Engineer: The binder covers a largely hydrophobic patch of dTDP-4-dehydrorhamnose 3,5-epimerase from Clostridia, made up of an exposed strand and the loops, strands and helix around it.

The target sequence is: MDQHLSIEKTEIQGLYVVNPASYKSDEDLIVETYNSQELLKNSLNMTFVQENQSMSVKGVLRGLHVQKNFPQGKLVRVVRGKIYDVAVDTRTTSSTYGDWYGVELSADNKKQFYIPEGFAHGFYVISDIAEVCFKVSDYWHPNDEIGIPWNDPELKINWPIKENEMPIIADKDLHYDSFSLLKEKLVQREE

The starting minibinder, 63 residues long, is: KRYIIVMKDEDGLALAAYILQKLKEDDDDDDEDEDEKVERILKKLREALKEKGIDDFKIIEYD

Computed backbone of the complex, before any changes:
């Protein structure tokens, strides 16, 4: 059964969930994981310059990360497994600044998260392993990256952490300033 | 009580996740409450990481 590309809007302007087109036969399933013309027809016109694939294990929680002077828009999909993917609006003039949206992405649901430039991004691995593929609109600039705490009390991100689960976090992701300080950092251009 | 596990690098992060998964699969004490289970699993995780030569991890309680 064939499916056409469809876009789910969120309450945050520019942040969408993409349901890719797919073509099924008795022997094969083909998922069109990227078609720039079809995205453009839906006014999703981001240009991606690099694609990365990562593997992470159950319980790993990464983020939240945003690049200040070299902002990265992203198109995120899961090749194997399942994650909870989160984007936080950090566009300082946005009416939804500080709002967030989370979506479950999996190989099974084929959903993709279309994240504009100016968002912080993170994820939590739900399955035993997750292989995550993401396109970015600008290259990684490690000295340009700002972090936001995963458990920030202002954001109140509702991670799907079960009562007996223990998130596994890299040390660098624990030492970020609170979200309340982020706007000042973002409006301070060029040192 | 809720906890996070903090690892210094990617190899440690992957190993901790693997060990934790195996410890949860081998949990055979049905009489413990969830807090007791978590504390026991964390103790075994510390022991297993140290046995593998990993000393630079942390386990932090959070709200």

How do the two meet?

Analyst: The binder's first strand pairs with the target's backbone at Pro167, Ile169 and Asp171. Its first helix covers target Val57, Val60 and Ile168, and both its helices help surround target Met166. All structures and binding effects here are computed estimates, untested by experiment.

Engineer: The first round changes binder Val38 to Asn. Which way does affinity shift?

Analyst: Neither way; predicted affinity is about the same, so the starting design stays. In the second helix, Asn38 rests against target Met166 as valine does, and binder Glu34 gains contact with target Glu163. This spot seems to tolerate a small polar side chain.

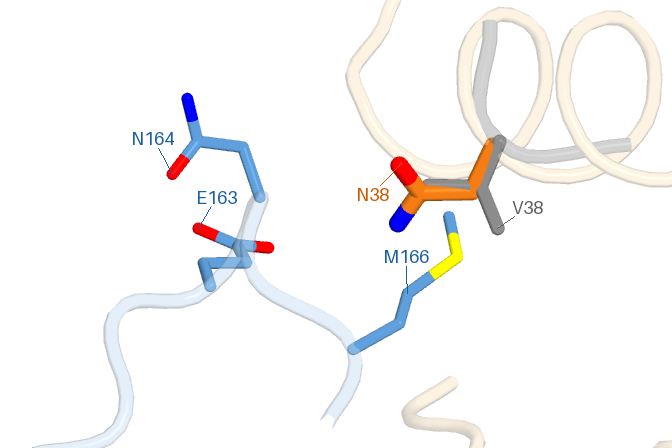
Binder Val38 to Asn, with the old side chain gray, the new one orange, and target Glu163, Asn164 and Met166 blue. The close-ups each come from a single predicted structure, whose polar contacts are dashed; the text goes by what most predictions agree on, which may be fewer bonds.

Engineer: With binder Ile5 to Tyr, would you call the result stronger or weaker?

Analyst: Far weaker, by prediction. Ile5, in the first strand, lies against target Met166 and Ile168 and makes backbone hydrogen bonds to target Pro167 and Ile169. The tyrosine version has no reliable placement on the target, perhaps because the ring crowds the paired strands.

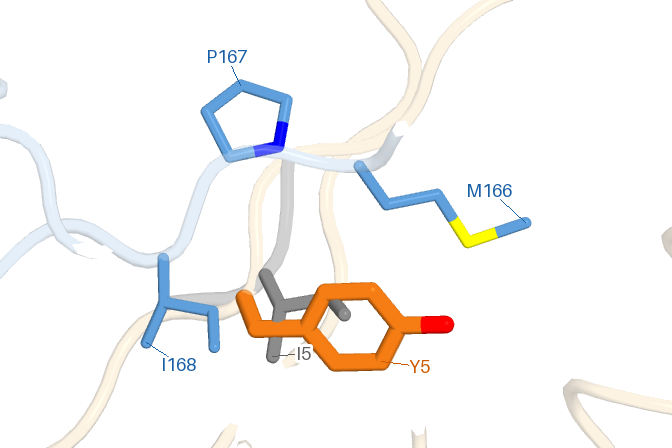
Binder Ile5 to Tyr, beside target Met166, Pro167 and Ile168.

Engineer: If binder Ile4 to Val, Tyr18 to Ile, Gln21 to Asn and Ile60 to Leu are the only differences, does binding stay the same?

Analyst: No, it is predicted to fall sharply. Beforehand, Ile4 touches target Trp150, Pro167, Ile169 and Leu174, while the other three make little or no contact. Afterward the binding mode is uncertain, and no single change can be blamed.

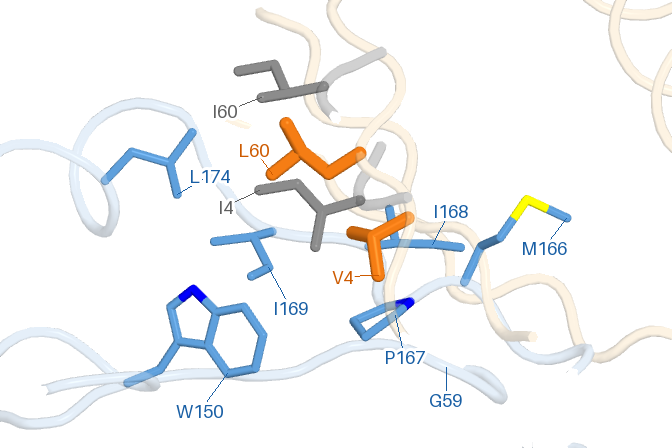
Binder Ile4 to Val and Ile60 to Leu, laid onto the earlier design's pose near target Trp150, Pro167, Ile169 and Leu174.

Engineer: Does binding improve with binder Arg2 to Lys, Leu13 to Val, Ala17 to Thr and Glu34 to Lys?

Analyst: No, modelled binding declines greatly. Lys2 loses the arginine's hydrogen bond to the backbone of target Ile161. In the first helix, Val13 loses target Ile169, while Thr17 keeps target Val57 and adds Ile168. Position 34 only grazes the target either way. The lost hydrogen bond may matter, but this round cannot separate the changes.

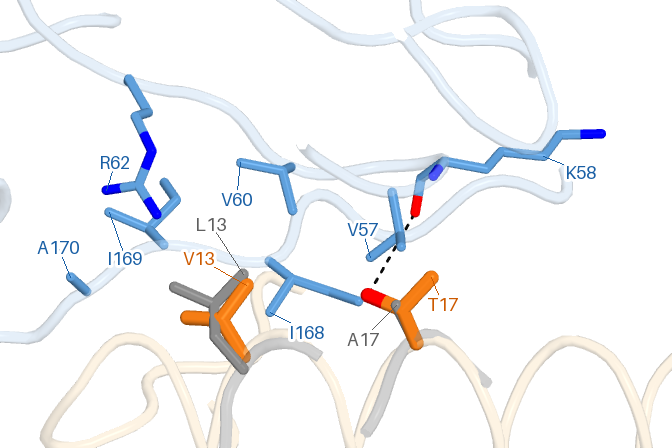
Binder Leu13 to Val and Ala17 to Thr, with target Val57, Val60, Ile168, Ile169 and Ala170.

Engineer: What does binder Ile4 to Val do alone?

Analyst: It strengthens predicted binding, giving the best design so far. Val4 keeps target Trp150, Pro167 and Ile169 but gives up Leu174, which binder Ile60 now contacts. Binder Val6 also gains target Ile169. Valine suits a strand as isoleucine does, and its smaller size may let the neighbours settle closer.

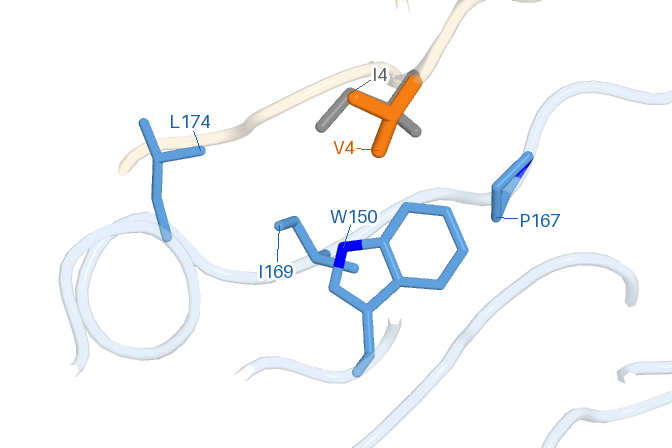
Binder Ile4 to Val, among target Trp150, Pro167, Ile169 and Leu174.

Engineer: With Val4 carried forward, what would you expect from binder Lys58 to Tyr?

Analyst: Expect much weaker binding. From the binder's second strand, Lys58 forms a salt bridge with target Asp171. Tyrosine hydrogen bonds to target Asp171 and His175 instead, and the new contacts of binder Val6 and Ile60 vanish. Neutral hydrogen bonds apparently cannot make up for the charge pairing and the lost packing.

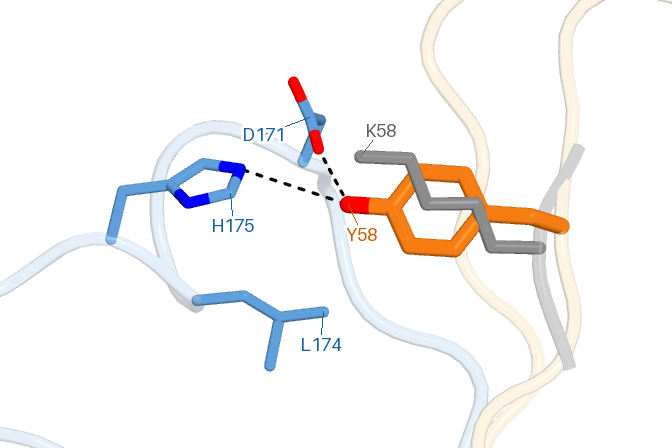
Binder Lys58 to Tyr, near target Asp171, Leu174 and His175.

Engineer: In which direction does binder Val6 to Trp move affinity?

Analyst: Steeply downward, in the prediction. Val6 fits against target Ile169, Asp171 and Leu174, whereas tryptophan leaves no dependable bound structure. Its large ring system probably lacks room beside the target's helix.

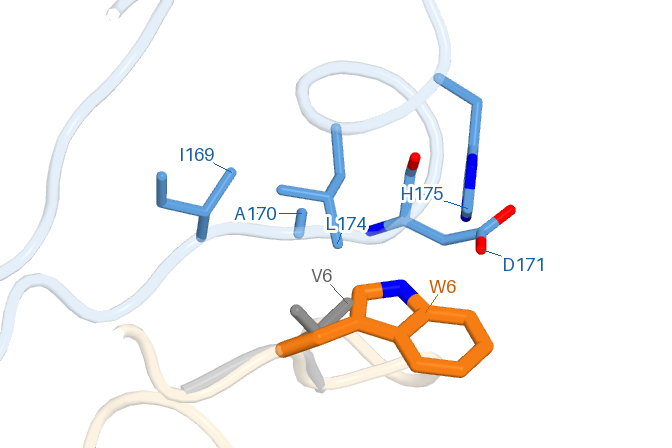
Binder Val6 to Trp, next to target Ile169, Asp171 and Leu174.

Engineer: Is the binder stronger or weaker after Leu42 to Pro?

Analyst: Much weaker, as modelled. Leu42 reaches target Met166 from the second helix, and the proline version cannot be placed with confidence. Proline lacks the backbone hydrogen a helix needs, so it may disrupt the binder's fold.

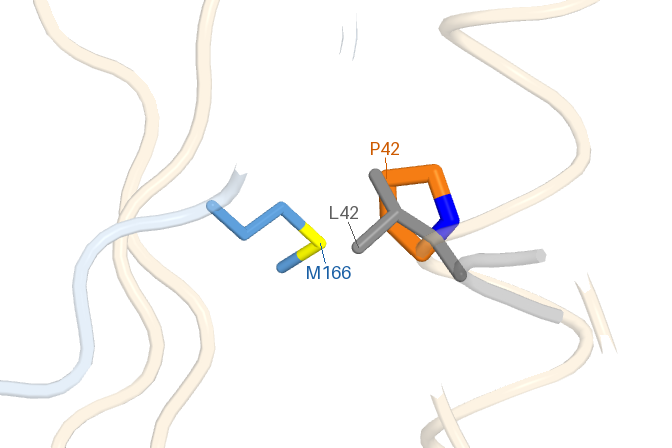
Binder Leu42 to Pro, with target Met166.

Engineer: If binder Tyr3 to Leu is the only difference from the best design so far, does binding hold?

Analyst: No, it is expected to decrease a great deal. Either side chain touches target Met166 from the first strand, but binder Val6 loses target Ile169 and binder Val38 loses target Asn164. A potentially repulsive approach of binder Asp35 to target Glu163 also disappears, without saving the result. The ring may help position the surrounding structure.

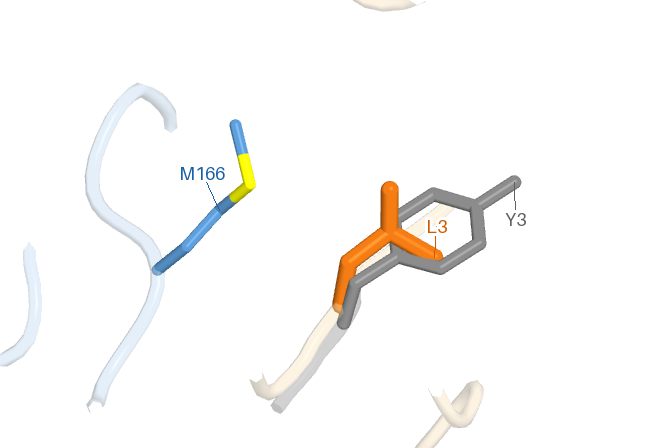
Binder Tyr3 to Leu, beside target Met166.

Engineer: Does binder Leu42 to Phe improve on the best design so far?

Analyst: No, computed binding declines sharply. Phe42 still meets target Met166, and binder Gln21 gains a hydrogen bond to target Asp128, though binder Val38 loses target Asn164. The contacts don't explain so large a drop. Considering proline too, the site seems to prefer leucine's shape within an intact helix.

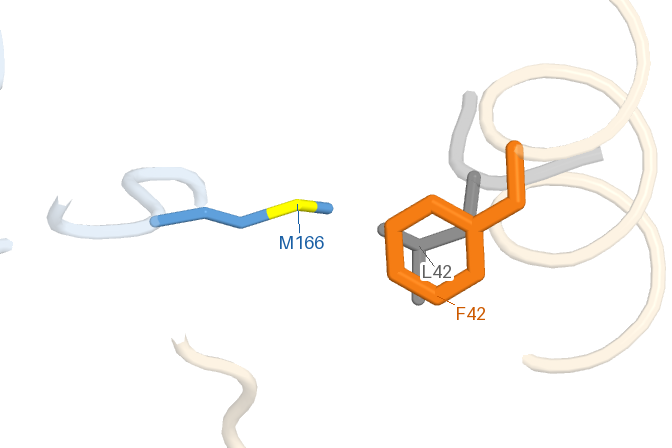
Binder Leu42 to Phe, with target Met166.

Engineer: What does binder Leu13 to Val do by itself?

Analyst: It strengthens modelled binding and is carried forward with Val4. Just before this change, Leu13 touches target Ile168, Ile169 and Ala170. Valine keeps them and adds target Val60, so the shorter side chain may seat the first helix better. The earlier loss in the group containing Val13 probably reflects its companions or the different background.

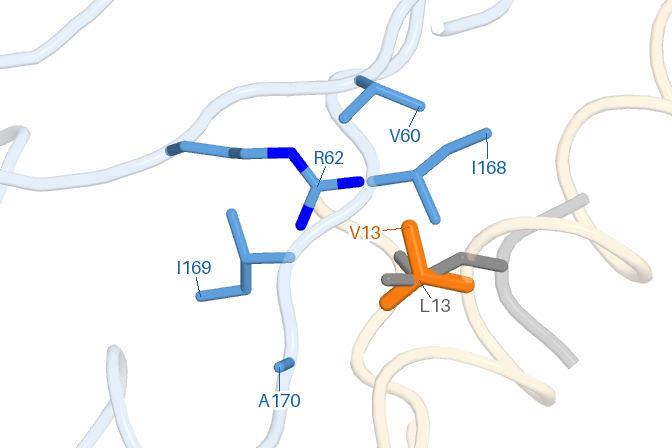
Binder Leu13 to Val, among target Val60, Ile168, Ile169 and Ala170.

Engineer: What should I expect from binder Met7 to Leu?

Analyst: Expect weaker binding. Both residues make backbone hydrogen bonds with target Ile169 and Asp171, so the contacts offer no explanation. Flexible, unbranched methionine may simply fit this part of the first strand better.

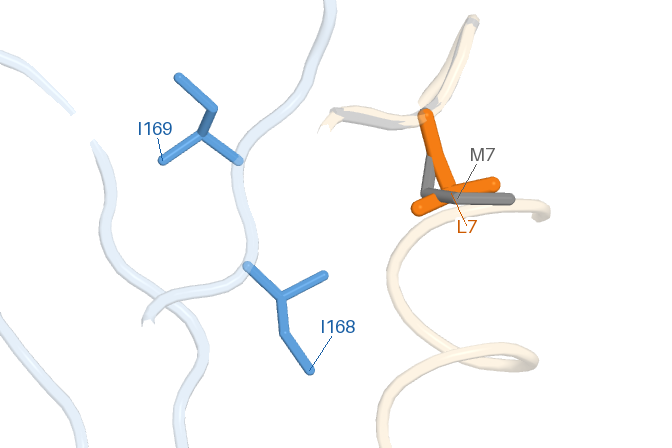
Binder Met7 to Leu, near target Ile168 and Ile169.

Engineer: Which way does affinity go with binder Val4 to Phe, Ile5 to Met, Met7 to Leu and Gln21 to Leu?

Analyst: Far downward, by prediction. Binder Val4, Ile5 and Met7 supply packing and backbone bonds along the target's strand, while Gln21 is peripheral. No convincing complex emerges after the changes. Reshaping so much of the first strand may spoil the pairing, though only Leu7 has a separate result showing a cost.

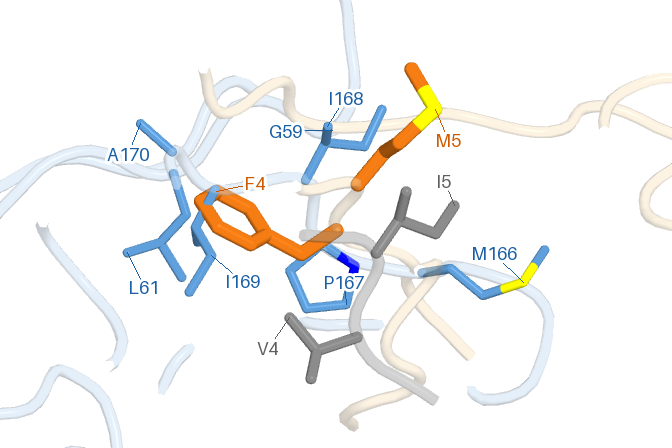
Binder Val4 to Phe and Ile5 to Met, laid onto the earlier design's pose near target Met166, Pro167, Ile168 and Ile169.

Engineer: Would you call the binder stronger or weaker with Met7 to His?

Analyst: Far weaker, as computed. Met7 bonds through its backbone to target Ile169 and Asp171, but with histidine the binder's position becomes uncertain. Together with leucine, this suggests that the side chain supports the pairing, and that a polar ring does so poorly.

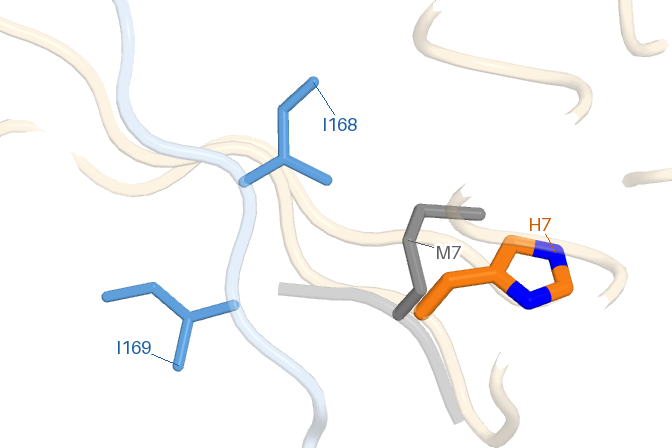
Binder Met7 to His, near target Ile168 and Ile169.

Engineer: Does binding remain the same with only binder Asp9 to Ile?

Analyst: No, predicted binding decreases greatly. Asp9 merely brushes target Ala170, yet the variant has no trustworthy bound arrangement, which the contacts don't account for. Aspartate often stabilizes turns and helix starts, so it may shape this loop leading into the first helix.

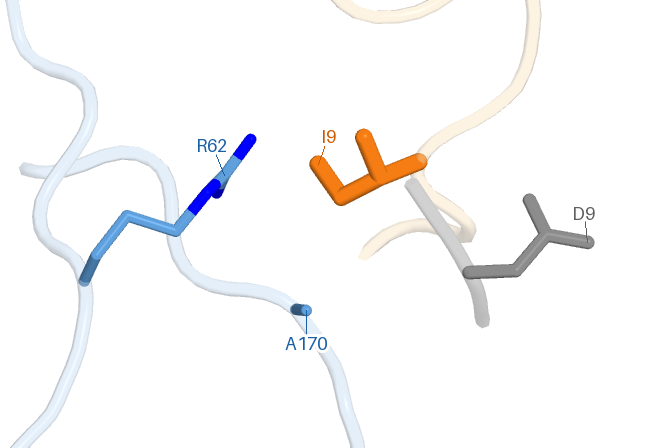
Binder Asp9 to Ile, with target Arg62 and Ala170.

Engineer: Compared with the best design so far, does binder Arg2 to Ile improve binding?

Analyst: No, it declines steeply in the prediction. This loop residue trades its hydrogen bond to the backbone of target Ile161 for packing against target Ile161 and Pro167, and binder Val6 loses target Ile169. Lysine also loses that bond, so arginine's reach and hydrogen-bonding head may be what counts.

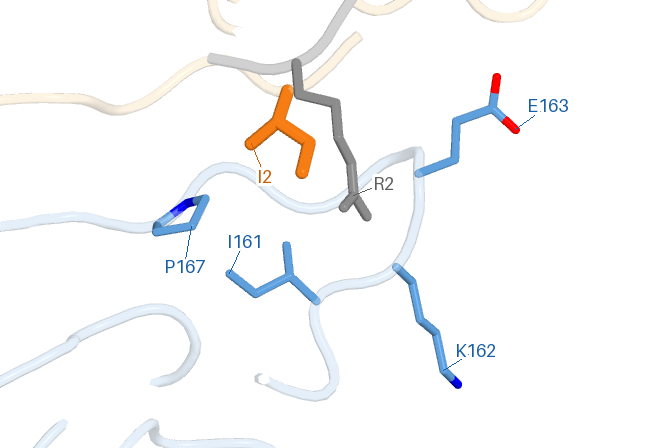
Binder Arg2 to Ile, beside target Ile161, Lys162, Glu163 and Pro167.

Engineer: What do binder Glu10 to Asp, Gly12 to Asp, Tyr18 to Ile and Gln21 to Asn do together?

Analyst: They strengthen predicted binding, and all are kept. Along the first helix, Asp10 preserves the salt bridge to target Arg62, and Asp12, like glycine, makes no lasting contact. Ile18 meets target Val57, where tyrosine has no steady partner. Asn21 turns a glancing contact into a hydrogen bond with the backbone of target Lys58. Binder Leu20 also gains target Ile168. The helix seems to fit more closely, but no one change earns the credit.

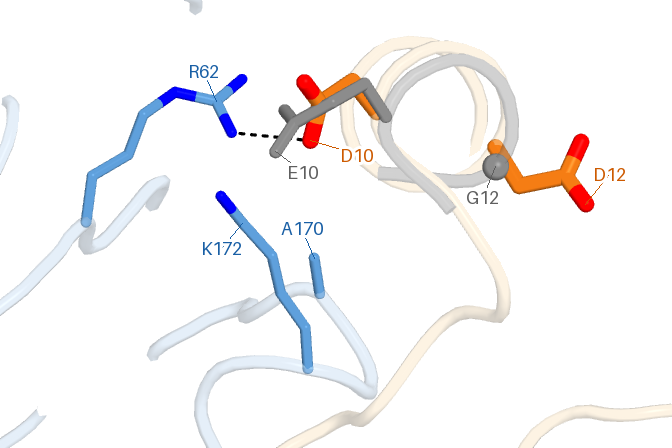
Binder Glu10 to Asp and Gly12 to Asp, near target Arg62, Ala170 and Lys172.

Engineer: What would you expect from binder Ile5 to Leu, Ala16 to His, Glu34 to Ser and Val38 to Ser?

Analyst: Expect far weaker binding. Beforehand, Ile5 and Val38 contact target Met166, Glu34 touches target Glu163, and Ala16 skims target Ile168. The variant finds no well-defined position. Losing the strand-favouring isoleucine would fit the other rounds that replace it, but the larger histidine or the serines could also contribute.

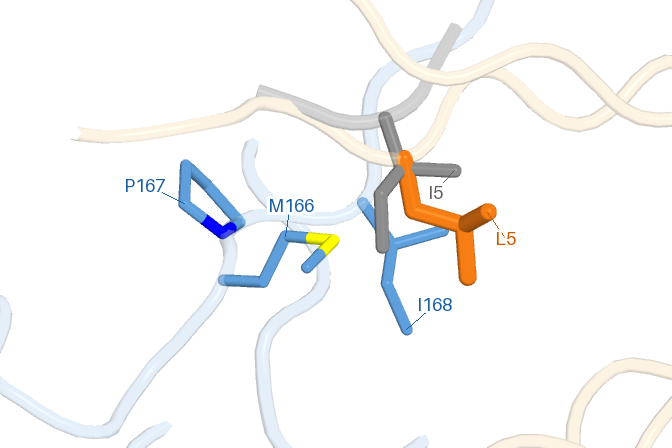
Binder Ile5 to Leu, beside target Met166, Pro167 and Ile168.

Engineer: Which design is best overall?

Analyst: The one carrying Ile4 to Val, Glu10 to Asp, Gly12 to Asp, Leu13 to Val, Tyr18 to Ile and Gln21 to Asn. It is predicted to bind far better than the start, with a confidently modelled interface.

Its sequence is: KRYVIVMKDDDDVALAAIILNKLKEDDDDDDEDEDEKVERILKKLREALKEKGIDDFKIIEYD

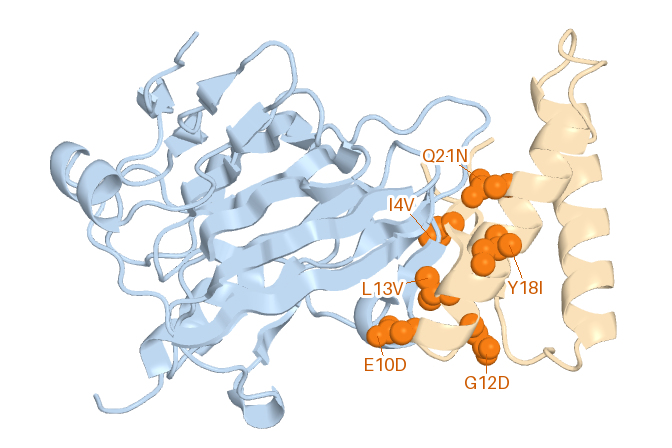
The whole final complex, with the target pale blue, the binder pale orange and the side chains that differ from the start as orange spheres.

Engineer: What does this target want from a binder?

Analyst: The predictions favor a strand paired with the target's backbone from Pro167 to Asp171, carrying compact, branched Val4, Ile5 and Val6, flanked by aromatic Tyr3 and flexible Met7. They favor modest hydrophobic side chains on the helices: binder Val13 against target Val60 and Ile168, binder Ala17 and Ile18 against target Val57, and binder Leu20 and Leu42 around target Met166.

At the rim, they favor binder Arg2 bonding to the backbone of target Ile161, and binder Lys58 pairing with target Asp171. The best design also has an acid at position 10 facing target Arg62 and Asn21 bonding to the target's backbone, though these, like Ile18, are judged only in combination.

They argue against bulky rings at binder positions 5, 6 and 42, proline in the second helix, and replacing Asp9 with a hydrophobic residue. On this surface, trimming a side chain at position 4 or 13 improves predicted binding, while adding bulk repeatedly weakens it.